# Reading swaps at a nanobody interface

The target is a DUF4189 domain-containing protein from Roseofilum.

Target sequence: MNNPVKFTIAIASAIAVQGLMPNIALADYGAIAYSRNTGRWGASWQQLYSSLARDTAVRYCDRRDCVVEALIENTCGALARKRNNTQVVATGFSDRRDQAGNRALQACGSDCQLVTTVCSNSDN

Starting nanobody, numbered sequentially rather than by an antibody scheme: QVQLQESGGGLVQAGGSLRLSCAASGNTSSIKSMGWYRQAPGKEREFVAAISTFDFTKYADSVKGRFTISRDNAKNTVYLQMNSLKPEDTAVYYCASGSGAYWGQGTQVTVSS

In silico complex, binder last:
């Protein structure tokens, strides 16, 4: 004996979801990848997961020796290098873009230049 | 601002399939990554899958091999193809953008035994 099946489409309002649950802030990820042999670099931002940020930055860096030098979660990060030596780099982090760059240059020392600064929640 | 609208949820038998869609509107040119989270009753919201600009993907271990995330850049839409569904996949599924500040209101997926 087959029971008749009633097809009722219930449109459930999701309004109560926002009012009953605390909003969980999602982390934004960014990364800076760099080739110490060539001085090439790549960057990423606004990624939902750290592996996506890493892989995207490495893809932009586009060299076999590219590695992630900075992983950036809900902040800004910067990379600096010696002007005459691609092998010497330093990082800096801050919630302010300009301060992240200044910290990278300070950590790098004399005769350094900024490679890039990335904030995880915005354009480079 | 970005608005996210989910669709495609519903009731399905175990072993079945559903395809969820998330259409983004507004300032969509700044979106670099989109993804899906889910929340079952009495549980914390958990990550399901995400996709990036170069179509790099990440999946939660519990859905690998069964779920596939993809995107259509022309439509600013991300899809979640859910195959081999299990009762434990029952949850409200939320779409989220890479800014972390935006997600939709959710779509219910119910998997019956």
């Amino acid at each position: 004996m087959n029971n008749p099946v009633k097809f009722t489409i219930a449109i459930a309002s999701a309004i109560a979801v926002q009012g009953l649950m605390p909003n969980i802030a999602l982390a934004d990820y960014g990364a800076i990848a760099y080739s110490r042999n060539t001085g090439r670099w790549g960057a990423s931002w606004q990624q939902l997961y750290s592996s996506l940020a890493r892989d995207t930055a490495v893809r932009y860096c586009d060299r076999r020796d590219c590695v992630v030098e900075a992983l950036i979660e809900n902040t800004c990060g910067a990379l600096a290098r010696k002007r005459n030596n691609t092998q010497v780099v330093a990082t800096g982090f801050s919630d302010r873009r300009d301060q992240a760059g200044n910290r990278a240059l300070q950590a790098c020392g004399s005769d350094c230049q900024l490679v890039t600064t990335v904030c995880s929640n915005s354009d480079n | 601002q970005v608005q996210l609208q989910e669709s495609g949820g519903g009731l399905v038998q175990a072993g079945g399939s559903l395809r969820l869609s998330c259409a983004a509107s507004g300032n969509t040119s700044s979106i670099k990554s989109m993804g899906w989270y889910r929340q079952a009753p009495g549980k914390e919201r958990e990550f399901v899958a995400a996709i990036s600009t170069f179509d790099f993907t990440k999946y939660a271990d519990s859905v690998k091999g069964r779920f596939t995330i993809s995107r259509d850049n022309a439509k600013n839409t991300v899809y979640l193809q859910m195959n081999s569904l299990k009762p434990e996949d029952t949850a409200v599924y939320y779409c989220a953008s890479g800014s972390g500040a935006y997600w939709g209101q959710g779509t219910q997926v119910t998997v019956s035994s």

All structures and binding outcomes here come from computational prediction, not measurement.

## Design 1

Problem: Should the binder swaps K32N, F56Y and A101M be avoided?

Solution: As a set, yes: predicted binding drops sharply. In the starting nanobody, K32 in CDR1 rests against target W45 and Q46, F56 in CDR2 lies on target helix residues D55, T56 and R59, and A101 in CDR3 has no steady contact. The variant cannot be placed reliably, so the cause is unclear. The starting nanobody remains the current lead.

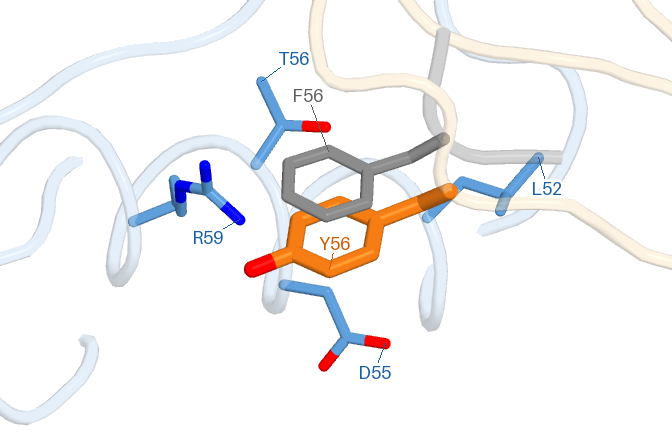
F56Y beside target D55, T56 and R59, with the old side chain gray, the new one orange and target residues blue. Here and below, any dashes link polar atoms that lie close in one sampled model; some don't hold up in repeat predictions, and the text doesn't count them.

## Design 2

Problem: Is the K32N, S99G, A101D variant a stronger or weaker binder than the current lead?

Solution: Much weaker, by prediction, with no dependable pose. Asparagine shortens the side chain that meets target W45 and Q46. Binder S99 hydrogen-bonds through its backbone to target D28, so glycine may loosen that loop, and a nearby aspartate may repel D28.

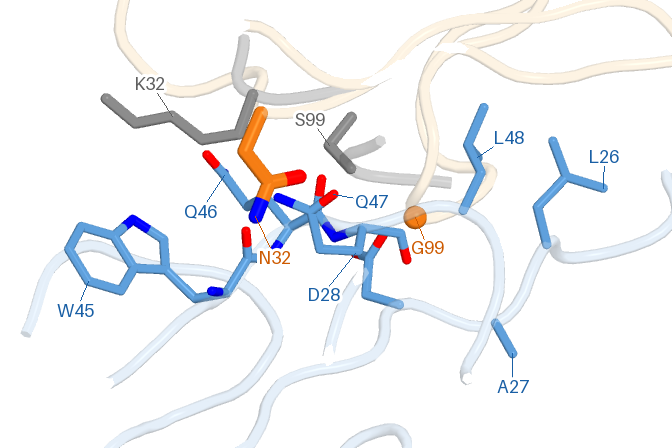
K32N and S99G overlaid near target D28, W45 and Q46.

## Design 3

Problem: With T53I, would the binder hold the target more firmly?

Solution: No, the modelled hold is far looser. Binder T53 has no steady target contact and the variant's placement is uncertain, so contacts do not explain the loss. Its hydroxyl may help shape CDR2.

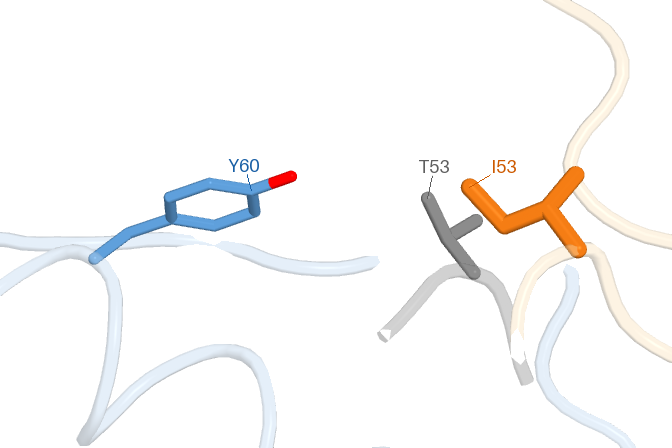
T53I near target Y60.

## Design 4

Problem: True or false: A101M alone would boost predicted affinity.

Solution: False; it falls steeply. Binder A101 makes no consistent contact, and the longer methionine yields no trustworthy pose, leaving the drop unexplained.

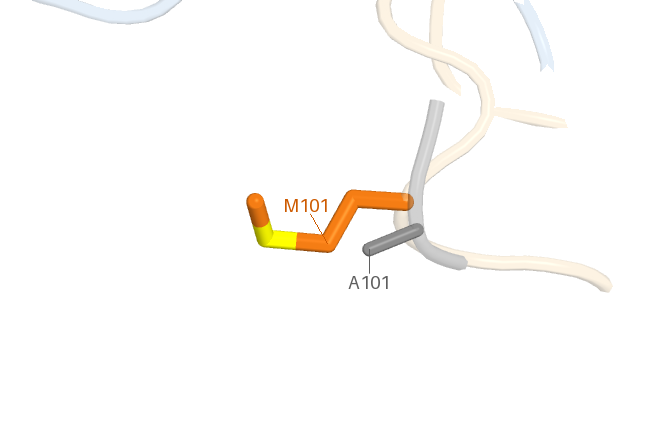
A101M in overlay, with no target residue close enough to draw.

## Design 5

Problem: Should the combination G35N, F54Y and G98L be avoided?

Solution: Yes, computed binding drops heavily and the pose becomes uncertain. Binder G35 in CDR1 and G98 in CDR3 both graze target L48, where larger residues may not fit. Binder F54 lies against target T56, R59 and Y60, and tyrosine adds a hydroxyl to its ring. Any of these swaps could be responsible.

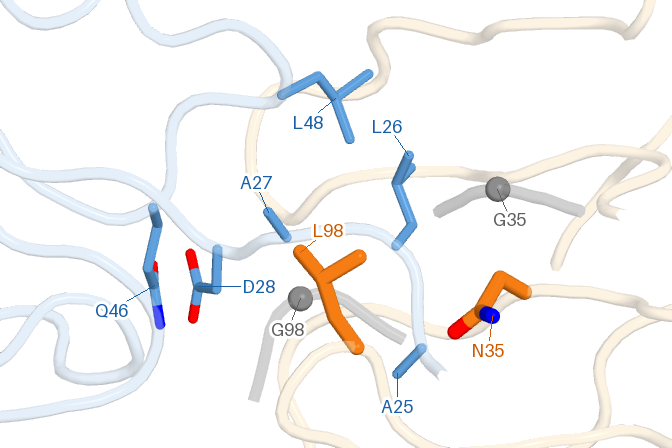
G98L and G35N near target D28, Q46 and L48.

## Design 6

Problem: Do S33L, F56L and S99R make a stronger or weaker binder than the current lead?

Solution: A far weaker one is predicted, with no clear docking position. Binder S33 nestles against target Q47 and hydrogen-bonds to the backbone of L48, which a leucine side chain cannot do. The design also removes the binder's ring at 56 and adds bulk at 99.

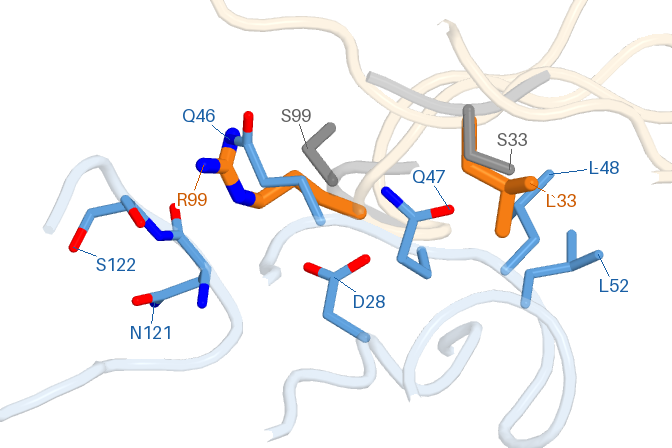
S99R and S33L overlaid near target D28, Q47 and L48.

## Design 7

Problem: Would G35A, F56Y and S97I give a firmer hold?

Solution: No, the predicted hold is weaker, though the loss is less severe than in the earlier designs. Binder G35 brushes target L48, and S97 brushes target L26 and L48. Both grow, while the ring at 56 gains a hydroxyl. Crowding is possible, but there is no reliable pose to show it.

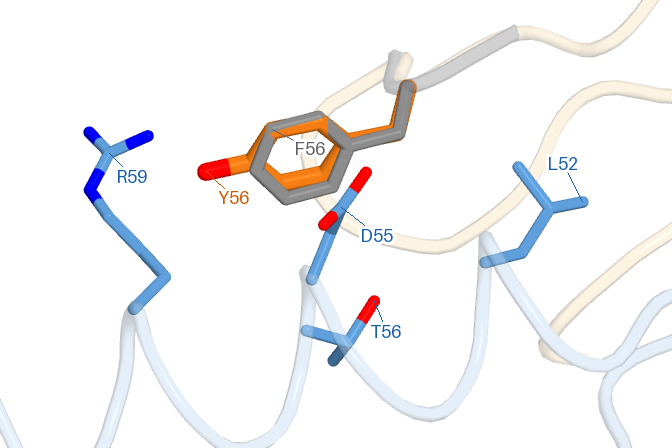
F56Y overlaid beside target D55, T56 and R59.

## Design 8

Problem: True or false: S30G, F54W and S97G would raise affinity.

Solution: False; expected affinity falls a long way, and the pose is unresolved. Binder S30 only skims target Q46, and S97 is also a light contact, but glycines may make their loops floppier. Tryptophan may be too large for the spot F54 occupies on the target helix.

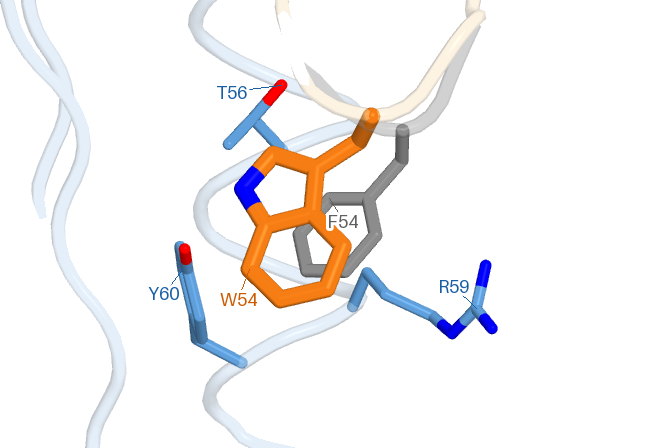
F54W overlaid beside target T56, R59 and Y60.

## Design 9

Problem: Should G100N be avoided?

Solution: Yes, predicted binding drops greatly. Binder G100 lightly touches target A25, L26 and D28, and the variant finds no convincing pose. Glycine may permit a close approach or a CDR3 turn that a side chain disrupts.

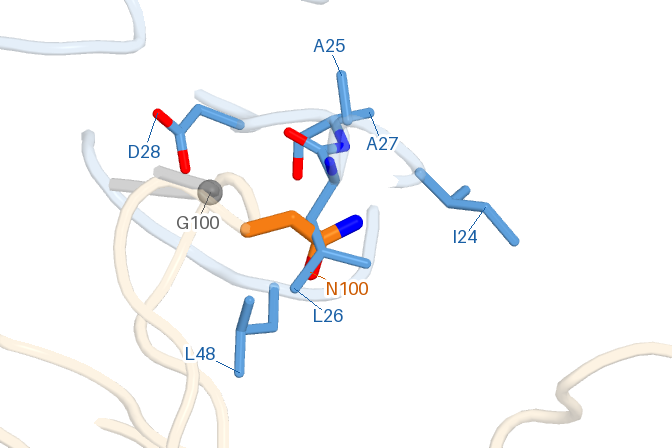
G100N overlaid near target A25, L26 and D28.

## Design 10

Problem: Is the F54P, F56L, G100R variant stronger or weaker than the current lead?

Solution: Far weaker in the prediction, with no settled placement. Both binder rings on the target helix disappear, and proline constrains the CDR2 backbone. Arginine at 100 could in principle pair with target D28, but may have no room.

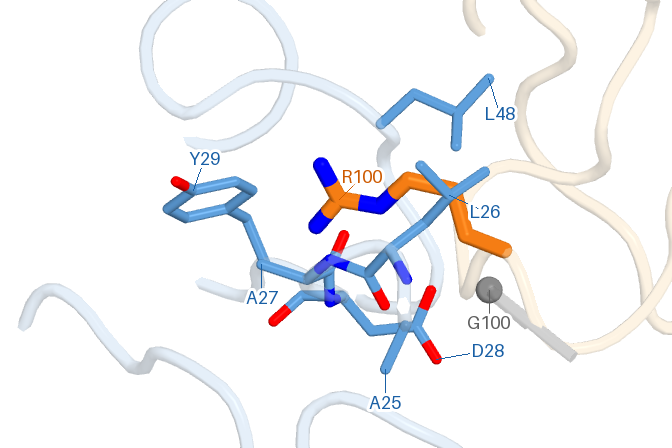
G100R overlaid near target A25, L26 and D28.

## Design 11

Problem: With A50D, would the binder grip more firmly?

Solution: No, the computed grip is much weaker. Binder A50 in CDR2 sits against target L48, a nonpolar pairing. The variant cannot be positioned with confidence, but burying a charge against leucine is a likely cost.

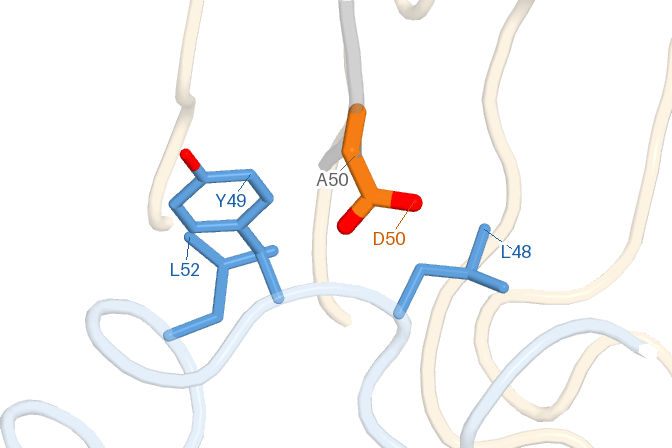
A50D overlaid near target L48, Y49 and L52.

## Design 12

Problem: True or false: K58E would boost affinity for the target.

Solution: True, predicted affinity rises greatly. Binder K58 in CDR2 leans on target Y49. Glutamate keeps that contact and adds a hydrogen bond to target S51. A carboxylate is a good acceptor for a serine hydroxyl or backbone amide, which plausibly explains the gain. This design becomes the current lead, and K58E is carried forward.

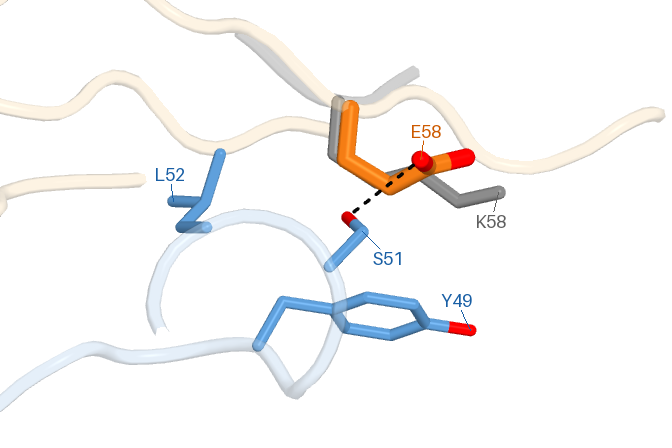
K58E beside target Y49, S51 and L52.

## Design 13

Problem: Should K32P, F54P and E58Y together be avoided?

Solution: Yes, modelled binding collapses, leaving no dependable pose. In the current lead, binder K32 touches target W45 and Q46 and hydrogen-bonds through its backbone to Q47, an arrangement proline could distort. The binder also gives up the F54 ring and the glutamate that bonds to target S51.

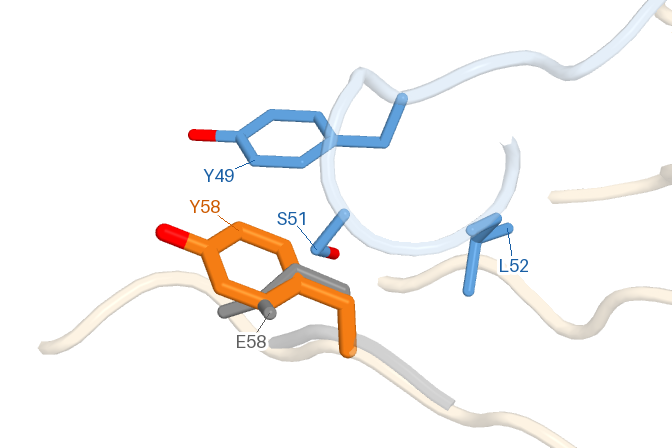
E58Y overlaid beside target Y49, S51 and L52.

## Design 14

Problem: Is the F56I variant a stronger or weaker binder than the current lead?

Solution: It is predicted to be much weaker. Binder F56 covers target D55, T56 and R59, whereas isoleucine meets L52, D55 and T56. A flat ring suits the face of an arginine, so losing R59 probably matters. A new hydrogen bond from binder Y37 to the backbone of target L48 does not compensate.

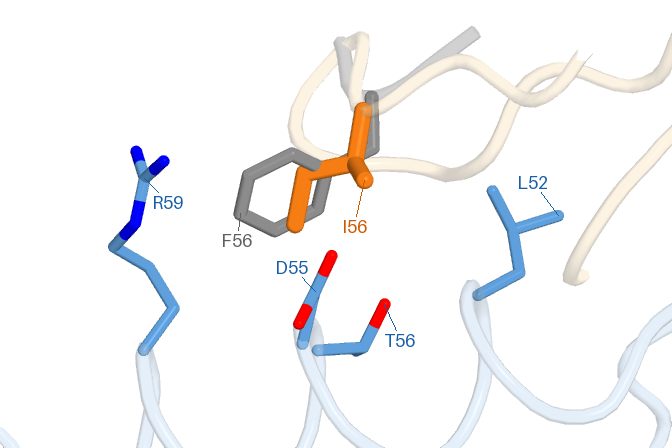
F56I beside target L52, D55, T56 and R59.

## Design 15

Problem: Would S97K, S99G and A101M make the binder hold on more firmly?

Solution: Yes, the predicted hold is firmer. Binder A101 only grazes target L26, while M101 lies along target N23, I24 and A25, where its flexible nonpolar chain may fit well. Binder S99 just brushes target Q46 in the current lead, whereas G99 makes a backbone hydrogen bond to target D28. Position 97 remains a light contact with target L48.

No single swap earns the credit. A101M fares badly alone in design 4, so any benefit seems to depend on its neighbours or on E58. All three swaps join K58E in the current lead.

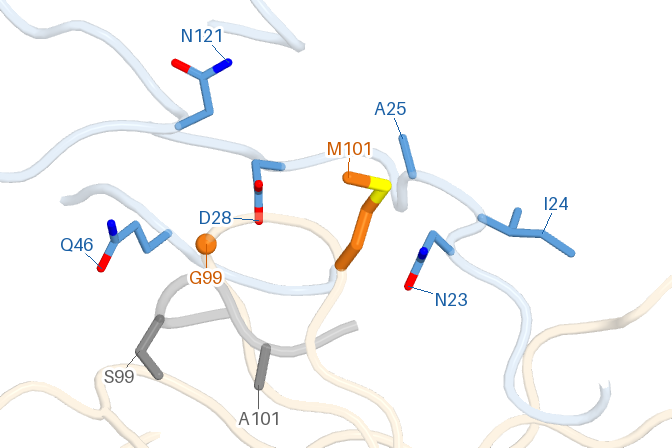
A101M and S99G overlaid near target N23, I24, A25 and D28.

## Design 16

Problem: True or false: E58K, K97S and M101L would increase affinity.

Solution: False; computed affinity falls sharply, and the pose shifts. Binder K58 keeps target Y49 but lacks the bond to S51. Binder L101 leaves target N23 to A25 and, like S97, hydrogen-bonds to target D123.

In CDR1, S30 gains contacts with target W45 and N124, and the backbone bond of K32 moves from target Q47 to Q46. Binder S33 loses its packing against target Q47 and its bond to L48. The new contacts apparently count for less than the old.

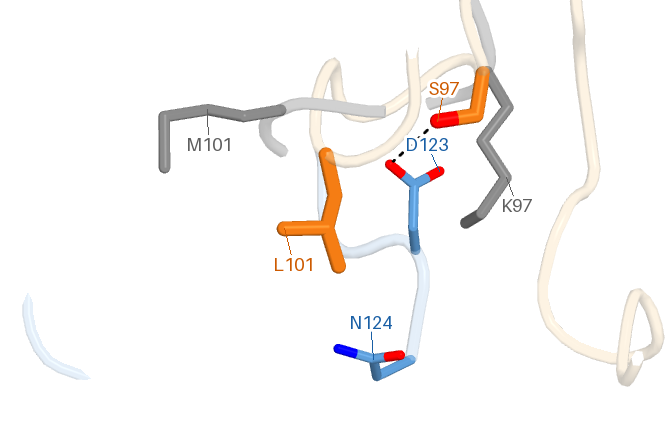
M101L and K97S overlaid near target D123 and N124.

## Design 17

Problem: Should the set G35V, G98S and G100L be avoided?

Solution: Yes, expected binding drops steeply and no reliable pose emerges. Binder G35 and G98 skim target L48, and G100 now bonds through its backbone to target D28. Added side chains may block these close approaches.

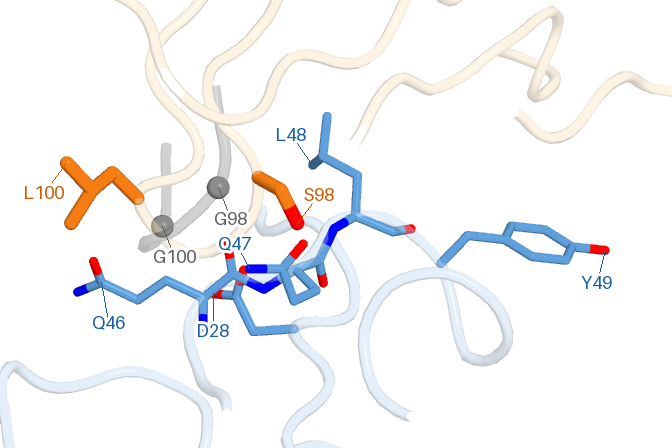
G100L and G98S overlaid near target D28, Q46 and L48.

## Design 18

Problem: Do S30K, S52H and G100D strengthen or weaken the current lead?

Solution: They greatly weaken its predicted binding and leave the pose in doubt. Binder S30 brushes target Q46, and S52 sits by target Q47, L52 and T56, where histidine may be cramped. Aspartate at 100 could repel target D28.

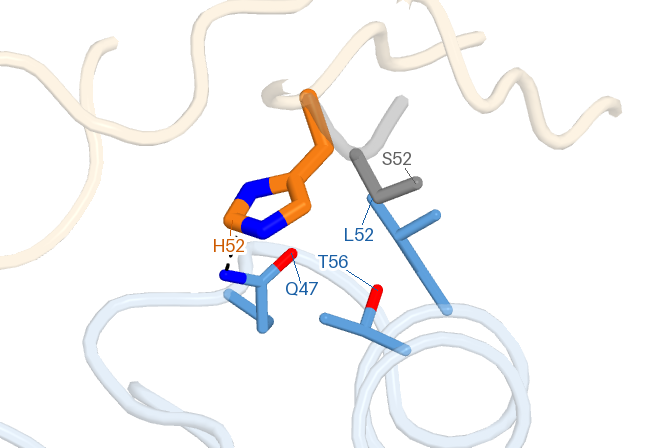
S52H near target Q47, L52 and T56.

## Design 19

Problem: With F54D, F56Q and K97M, would the binder hold more firmly?

Solution: No, the modelled hold is far weaker, with no credible placement. Polar side chains replace both binder rings on the target helix, probably sacrificing the packing around T56 and R59. Binder K97 only grazes target L48, but its swap cannot be judged separately.

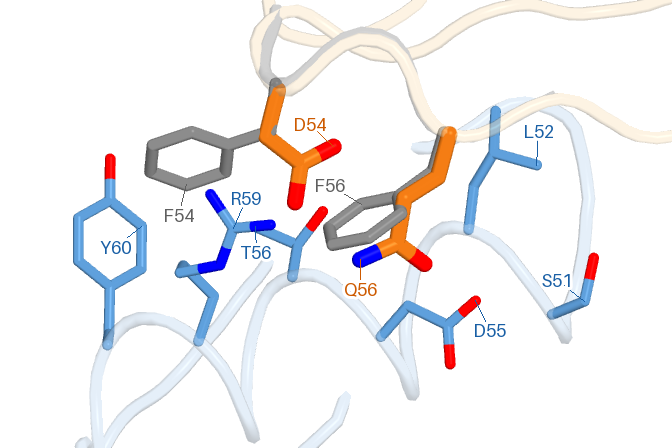
F56Q and F54D overlaid beside target D55, T56, R59 and Y60.

## What this target wants from a binder

The best overall is design 15, carrying K58E, S97K, S99G and A101M. It is predicted to bind far better than the starting nanobody, with a confidently modelled interface.

Final sequence: QVQLQESGGGLVQAGGSLRLSCAASGNTSSIKSMGWYRQAPGKEREFVAAISTFDFTEYADSVKGRFTISRDNAKNTVYLQMNSLKPEDTAVYYCAKGGGMYWGQGTQVTVSS

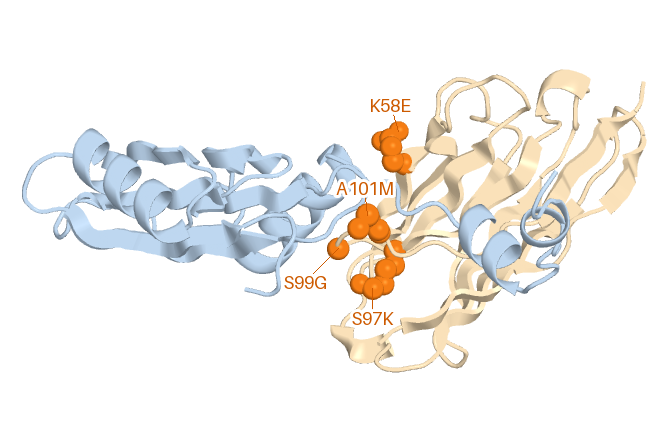
The final complex, with the target pale blue, the binder pale orange and side chains that differ from the start as orange spheres.

Along the target helix, the predictions favor phenylalanines at binder positions 54 and 56, against T56 and R59, and glutamate at 58, touching Y49 and bonding to S51. On the target loop from W45 to Y49, they favor the binder's long K32, small hydrogen-bonding S33 and small nonpolar A50. Binder framework aromatics also take part, though no swap tests them: F47 on target Y49, and Y37 and W103 on target L26.

In CDR3, the predictions favor K97, G99 and M101 as a group, with the backbones of G99 and G100 bonding to target D28 and methionine covering target N23 to A25.

They disfavor aspartate at binder position 50, isoleucine at 53 or 56, asparagine at 100, and methionine at 101 without supporting swaps. Enlarging G35 or G98 also looks risky, although that evidence comes only from combined swaps.